# Mutating a minibinder against a UPF0033 domain protein

A phenylalanine juts from a helix of the target, a UPF0033 domain-containing protein from the Terrabacteria group, and a 79-residue minibinder lays two helices around it. All structures and binding changes described here are computational predictions, not laboratory observations.

Target sequence: MSLFDRFIKPLVDRPDLPHLAASAPTAVATAEPRRYRLDTLGQVCPFPLVEAKQAIAQIDSGDELVIDFDCTQATDSIPNWAASAGHEVTEFNATGDASWTITVKKA

Starting binder: SFRMYMRRMLFYVKEAAEQGPDERREYLSDFRMFLREYKSRGVRIDEDALRFVRDFGREHGVSDSLVRDMLDVVREVMQ

Predicted starting complex, target first:
Amino acid sequence: MSLFDRFIKPLVDRPDLPHLAASAPTAVATAEPRRYRLDTLGQVCPFPLVEAKQAIAQIDSGDELVIDFDCTQATDSIPNWAASAGHEVTEFNATGDASWTITVKKA
Amino acid sequence: SFRMYMRRMLFYVKEAAEQGPDERREYLSDFRMFLREYKSRGVRIDEDALRFVRDFGREHGVSDSLVRDMLDVVREVMQ
Repeated sequence: MSLFDRFIKPLVDRPDLPHLAASAPTAVATAEPRRYRLDTLGQVCPFPLVEAKQAIAQIDSGDELVIDFDCTQATDSIPNWAASAGHEVTEFNATGDASWTITVKKA
Repeated sequence: SFRMYMRRMLFYVKEAAEQGPDERREYLSDFRMFLREYKSRGVRIDEDALRFVRDFGREHGVSDSLVRDMLDVVREVMQ
């Protein structure tokens, strides 16, 4: 069973498709929150933020969205959006000179 | 490319406006950020961008009021 089933593919790679929900296997719903990864490295501002908004709509309350990005504006815009939307930032780390990862827990 | 990203950004604004006025305002702000980012990288934001928005609105049936808001954002960045 591949852990990659929980990756959300950025919409920049599928520009004209309706958003595609994370490809979770057809499994019995559990109470345990799920953790999804959204890779936006290489995307210019503000697309990491836009992709995060689209991805968070596809997951359940209590789930976490882990976002990788290298757009400097998103270091302010993603946390500000999360707070404004009522979500929680649970992790926020630099992963390089100009790259970061942030985890947003959906309210 | 700028034109590809421009088209995607306008789709996001169009879809956001269908969800409500707060989403419409939020994504128009994101559109402004997008245009300013590209302008800072040397892309000319000019009459071609205005034409692009008008053509997009016609092609995808965007409401006149939303096209006007999109054009206002382009004009703001053109300053």

That ring is the target's Phe47. Its neighbours include the loop residues Val44, Cys45 and Pro46 and, along its helix, Val50, Glu51, Lys53 and Gln54. Each step mutates the current lead, the best binder so far, and is compared with it.

Step 1. Y5D gives a large predicted gain and becomes the current lead. In binder helix 1, Tyr5 lay against the target's Val12 and Phe47; the smaller Asp5 touches only Phe47. Nearby, binder Arg8 leaves target Val12 and hydrogen-bonds to target Gln43, although it also approaches the like charge of target Arg6. Part of the benefit may come from this rearrangement of a neighbour.

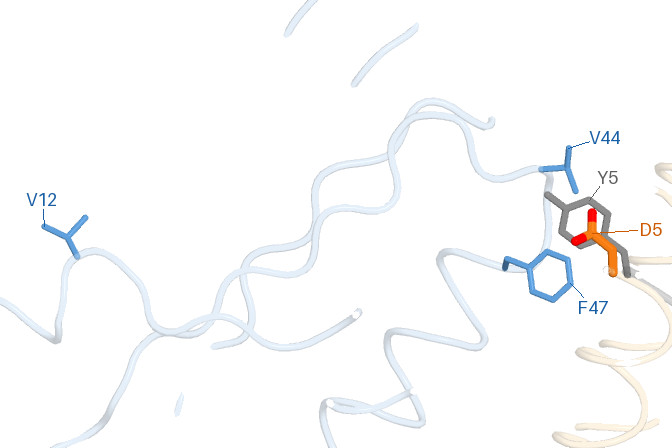
Y5D, with the old side chain in gray, the new one in orange, and target Val12, Val44 and Phe47 in blue. These views use one predicted model apiece and draw its polar contacts as dashes; the discussion ignores those that don't recur across predictions.

Step 2. E37N ranks worse and is dropped. In binder helix 2, Glu37 rests on target Cys45 and hydrogen-bonds to target Gln73. Asn37 keeps that bond and forms another to the Cys45 backbone, while the binder shifts on the target. These reasonable-looking contacts do not explain the loss.

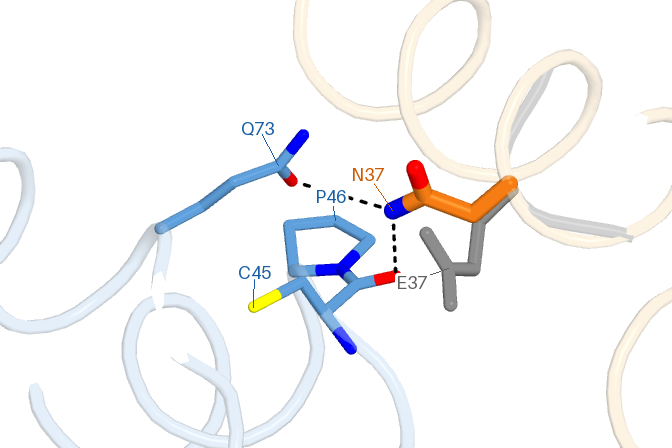
E37N near target Cys45, Pro46 and Gln73, with the old binder superposed on the new pose.

Step 3. With E37D, predicted affinity decreases sharply, so the binder keeps Glu37. Aspartate has the same charge but is one carbon shorter. It still touches target Cys45 but loses the hydrogen bond to target Gln73, which suggests that charge alone is not enough here.

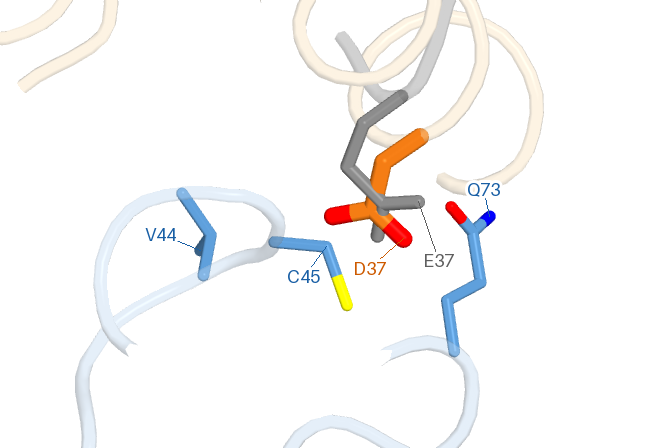
E37D beside target Val44, Cys45 and Gln73.

Step 4. M9Y+E26I+Y27E ranks far worse and is discarded. In the current lead, Met9 covers target Phe47 and Val50, Glu26 forms a salt bridge with target Lys53, and Tyr27 contacts target Lys53 and Gln54. The variant cannot be placed reliably, so its contacts are unknown, and no one mutation can be blamed.

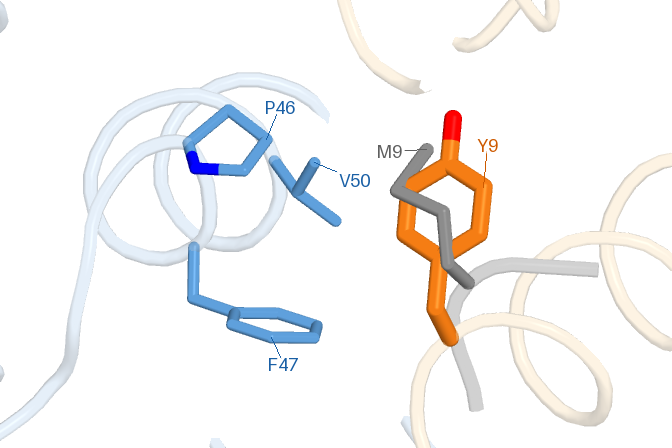
M9Y with target Pro46, Phe47 and Val50.

Step 5. R8Y is predicted to destabilize the complex, and the binder retains Arg8. Tyrosine lies against target Leu11, Phe47 and Val50 and hydrogen-bonds to target Gln54 in a shifted pose. It gives up arginine's salt bridge to target Glu51 and hydrogen bond to target Gln43, and binder Tyr12, Tyr27 and Asp30 also lose contacts. The added nonpolar packing apparently does not repay these losses.

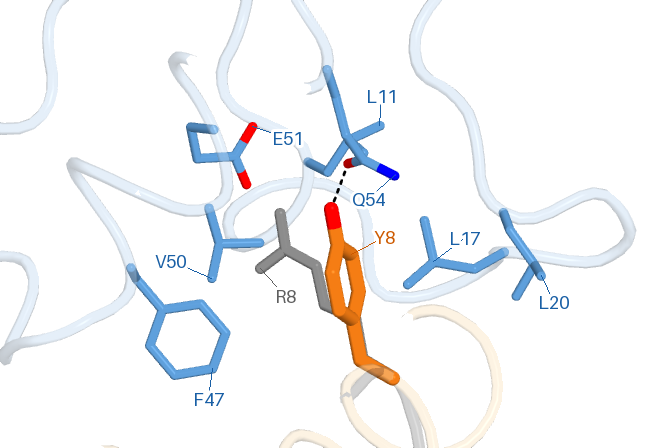
R8Y among target Leu11, Phe47, Val50, Glu51 and Gln54, with the old binder superposed on the new pose.

Step 6. D5Y+Q19E+S29D brings a large predicted loss and is set aside. The binder shifts, with its restored Tyr5 against target Val44 and Phe47, and its Arg41 parts from Val44. Binder positions 19 and 29 make no lasting target contact before or after. Step 1 makes the tyrosine a likely culprit, though the two new acidic residues could also contribute.

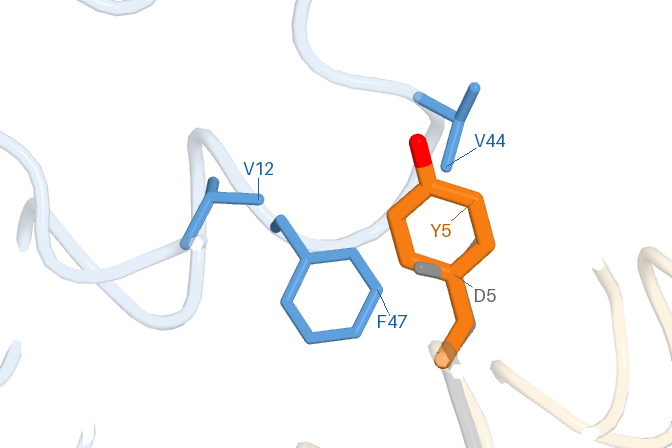
D5Y near target Val12, Val44 and Phe47, with the old binder superposed on the new pose.

Step 7. For D30L+F34L+E37N, predicted affinity increases greatly, and all three helix 2 mutations enter the current lead. Binder Asp30 touched target Val50 and paired with target Lys53; Leu30 instead sits on target Pro46. Binder Leu34 keeps the phenylalanine's contacts with target Pro46 and Phe47 and adds Val44. Binder Asn37 bonds to the target's Cys45 backbone and Gln73, as in step 2. Since E37N alone ranked worse, its value seems to depend on its surroundings, perhaps because the leucines seat the helix better against the target loop.

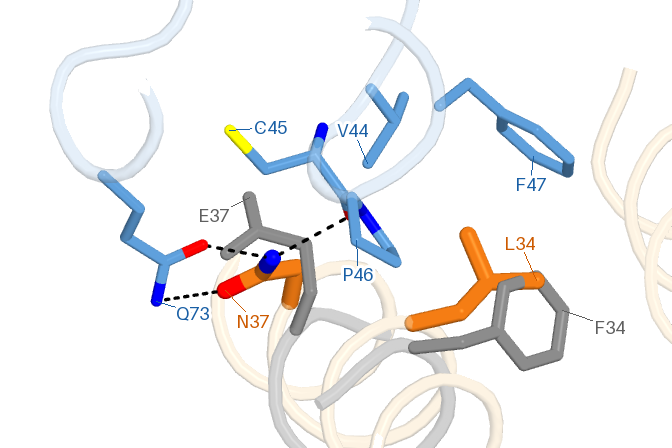
F34L+E37N facing target Val44, Cys45, Pro46, Phe47 and Gln73.

Step 8. D5S+E26I+L30K is predicted to destabilize the complex severely and is not kept. It replaces the binder residues that met target Phe47, Lys53 and Pro46, respectively, and no dependable pose emerges. Removing a salt bridge to Lys53 while placing a lysine nearby could be costly, but the effects cannot be separated.

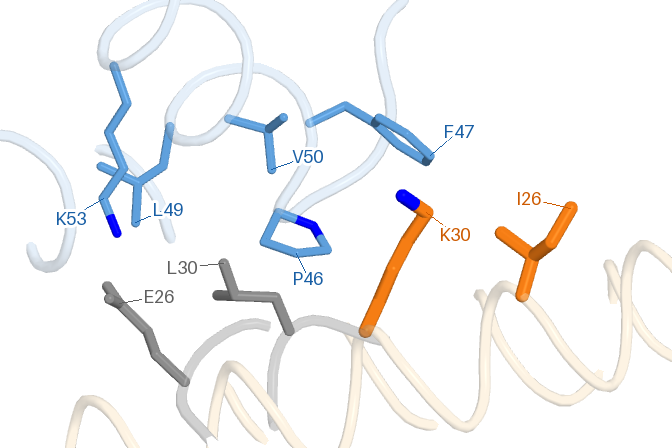
E26I+L30K with target Pro46, Phe47, Leu49, Val50 and Lys53.

Step 9. M33L leaves predicted affinity essentially unchanged, so the current lead keeps Met33 in helix 2. Both side chains lie against target Pro46 and Gln73. Elsewhere, binder Met9 trades target Val50 for Pro46, and binder Tyr12 gains a hydrogen bond to target Glu51, with no clear net effect.

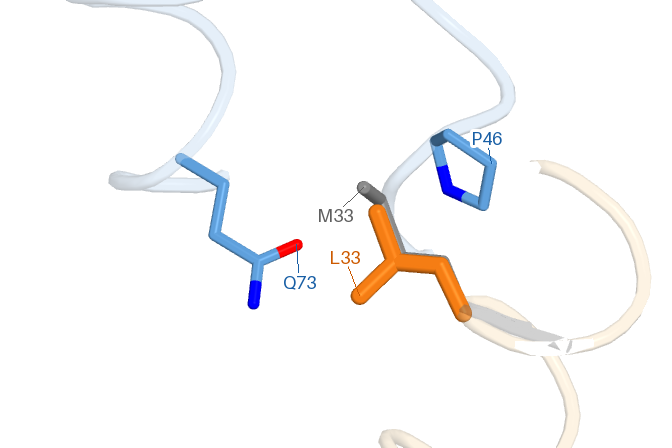
M33L beside target Pro46 and Gln73, with the old binder superposed on the new pose.

Step 10. L30R ranks far worse, and the binder keeps Leu30. The leucine rested on target Pro46, whereas the arginine variant has no reliable placement. A long, positive side chain probably suits this nonpolar spot poorly, especially near target Lys53. That also casts suspicion on L30K in step 8.

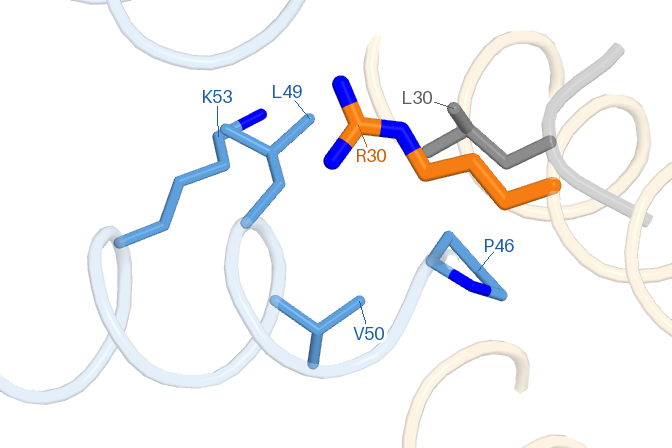
L30R with target Pro46, Leu49, Val50 and Lys53.

Step 11. M9Y+L30A+Y38W produces a large predicted loss, leaving the current lead in place. The binder adopts a different pose. Its Tyr9 touches target Phe47 and hydrogen-bonds to target Gln43 but lacks methionine's contact with target Val50. Its Ala30 meets target Phe47 instead of Pro46, and its Trp38 loses the tyrosine's hold on target Val44. Any of these changes in size could drive the rearrangement.

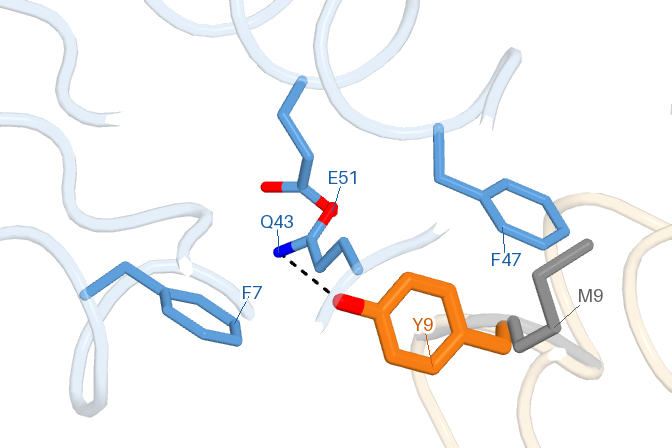
M9Y near target Phe7, Gln43, Phe47 and Glu51, with the old binder superposed on the new pose.

Step 12. With M9I+Y12E+E26M, predicted affinity decreases, and the set is dropped. Binder position 9 loses target Val50, and position 12 loses target Phe47. Binder Met26 touches target Lys53 but cannot pair with its charge, a role that binder Glu23 takes over. Thinner packing over the target helix is a plausible cause, though no mutation is isolated.

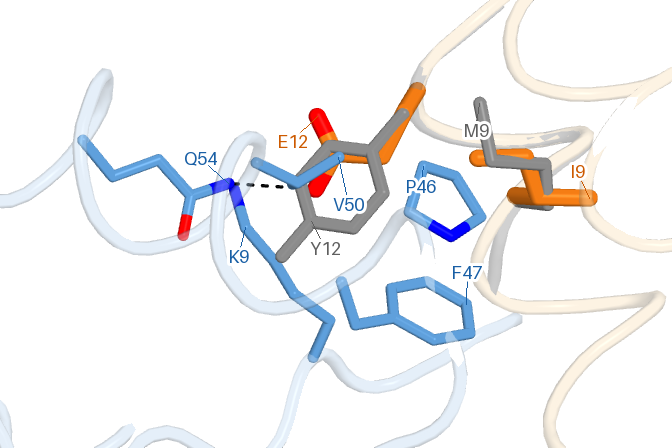
M9I+Y12E near target Lys9, Pro46, Phe47, Val50 and Gln54, with the old binder superposed on the new pose.

Step 13. M9F is predicted to stabilize the complex and joins the current lead. In binder helix 1, Phe9 retains methionine's contacts with target Phe47 and Val50 and also reaches Pro46, while binder Leu30 picks up target Leu49. A broad, nonpolar ring seems to fill this patch more completely. Tyrosine appeared here only alongside other mutations, so whether its hydroxyl is harmful remains open.

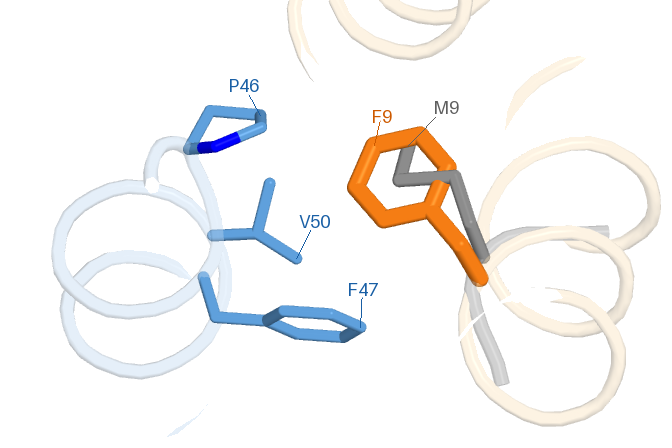
M9F facing target Pro46, Phe47 and Val50.

Step 14. N37E causes a large predicted loss, so the binder keeps Asn37. The asparagine touched target Val44 and hydrogen-bonded to the target's Cys45 backbone and Gln73. Glutamate only grazes Val44 and Cys45, and binder Leu34 loses Val44 too. This reverses the preference seen in step 2: in the repacked interface, a short, neutral amide apparently fits where a longer acid no longer does.

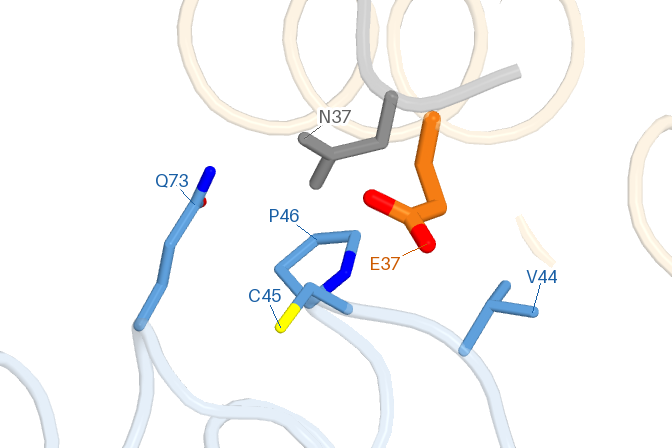
N37E beside target Val44, Cys45, Pro46 and Gln73.

Step 15. D5I+E15N+L34K ranks far worse and is discarded. In the current lead, Asp5 touches target Phe47, Glu15 merely brushes target Gln54, and Leu34 nestles among target Val44, Pro46 and Phe47. Burying a lysine's charge in that cluster is the most obvious hazard, but with three mutations and no trustworthy pose this remains an inference.

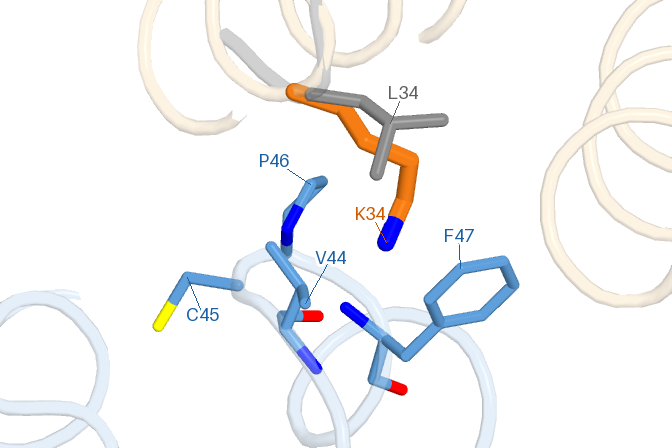
L34K near target Val44, Cys45, Pro46 and Phe47, with the variant superposed on the earlier design's pose.

Step 16. M33R ranks about level with the current lead, which keeps Met33. Arginine maintains the contact with target Gln73 and gives up the one with target Pro46. Together with step 9, this suggests a tolerant position, perhaps one from which a charge can reach water.

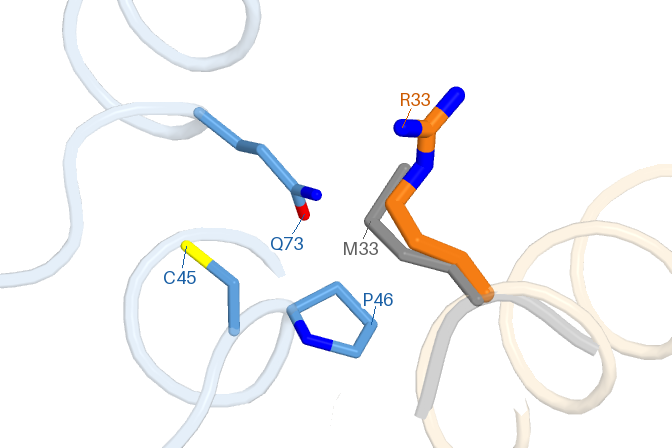
M33R with target Cys45, Pro46 and Gln73.

Step 17. L34F gives a predicted loss, and the binder retains Leu34. Leucine touches target Val44, Pro46 and Phe47, whereas the larger ring meets only Phe47, and binder Leu30 also loses target Leu49. This reversal isolates one mutation from step 7 and suggests that a branched side chain follows the loop's shape better.

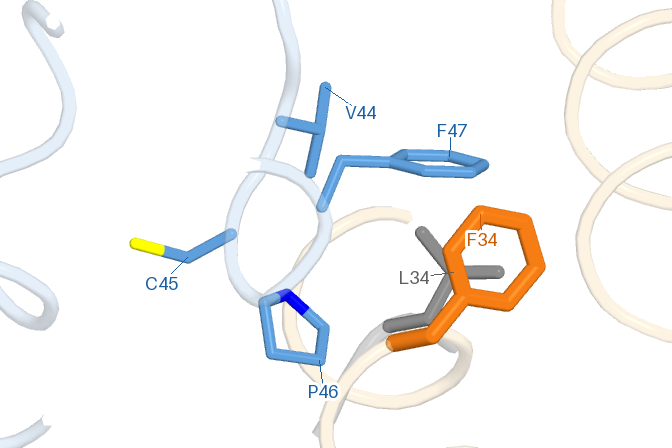
L34F facing target Val44, Cys45, Pro46 and Phe47.

The best design overall is the lead from step 13. It carries Y5D+M9F+D30L+F34L+E37N, ranks far better than the start and has a confidently predicted interface.

Final binder: SFRMDMRRFLFYVKEAAEQGPDERREYLSLFRMLLRNYKSRGVRIDEDALRFVRDFGREHGVSDSLVRDMLDVVREVMQ

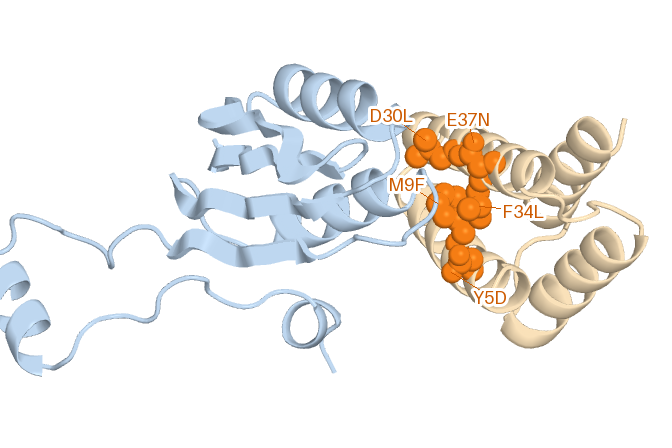
The whole final complex, with the target in pale blue, the binder in pale orange and the side chains that differ from the start as orange spheres.

For this target, the predictions favor a closely fitted nonpolar core over its Val44, Pro46, Phe47, Leu49 and Val50. On the binder, that means phenylalanine at 9 and leucine at 34, each supported by a single mutation, with Leu30, Tyr12, Tyr27 and Tyr38 around them. Shape appears to count for more than bulk, since phenylalanine helps at 9 and hurts at 34.

Around that core, the predictions favor specific polar residues on the binder: aspartate over tyrosine at 5, Arg8 for target Gln43 and Glu51, and Asn37 for the target's Cys45 backbone and Gln73, once the neighbouring leucines are present. Binder Glu26 pairs with target Lys53, though it is never tested alone, and binder position 33 accepts methionine, leucine or arginine. The choices to avoid are tyrosine at 8, arginine at 30, probably lysine at 30 or 34, and an acid at 37 that gives up the hydrogen bonds to the target's loops.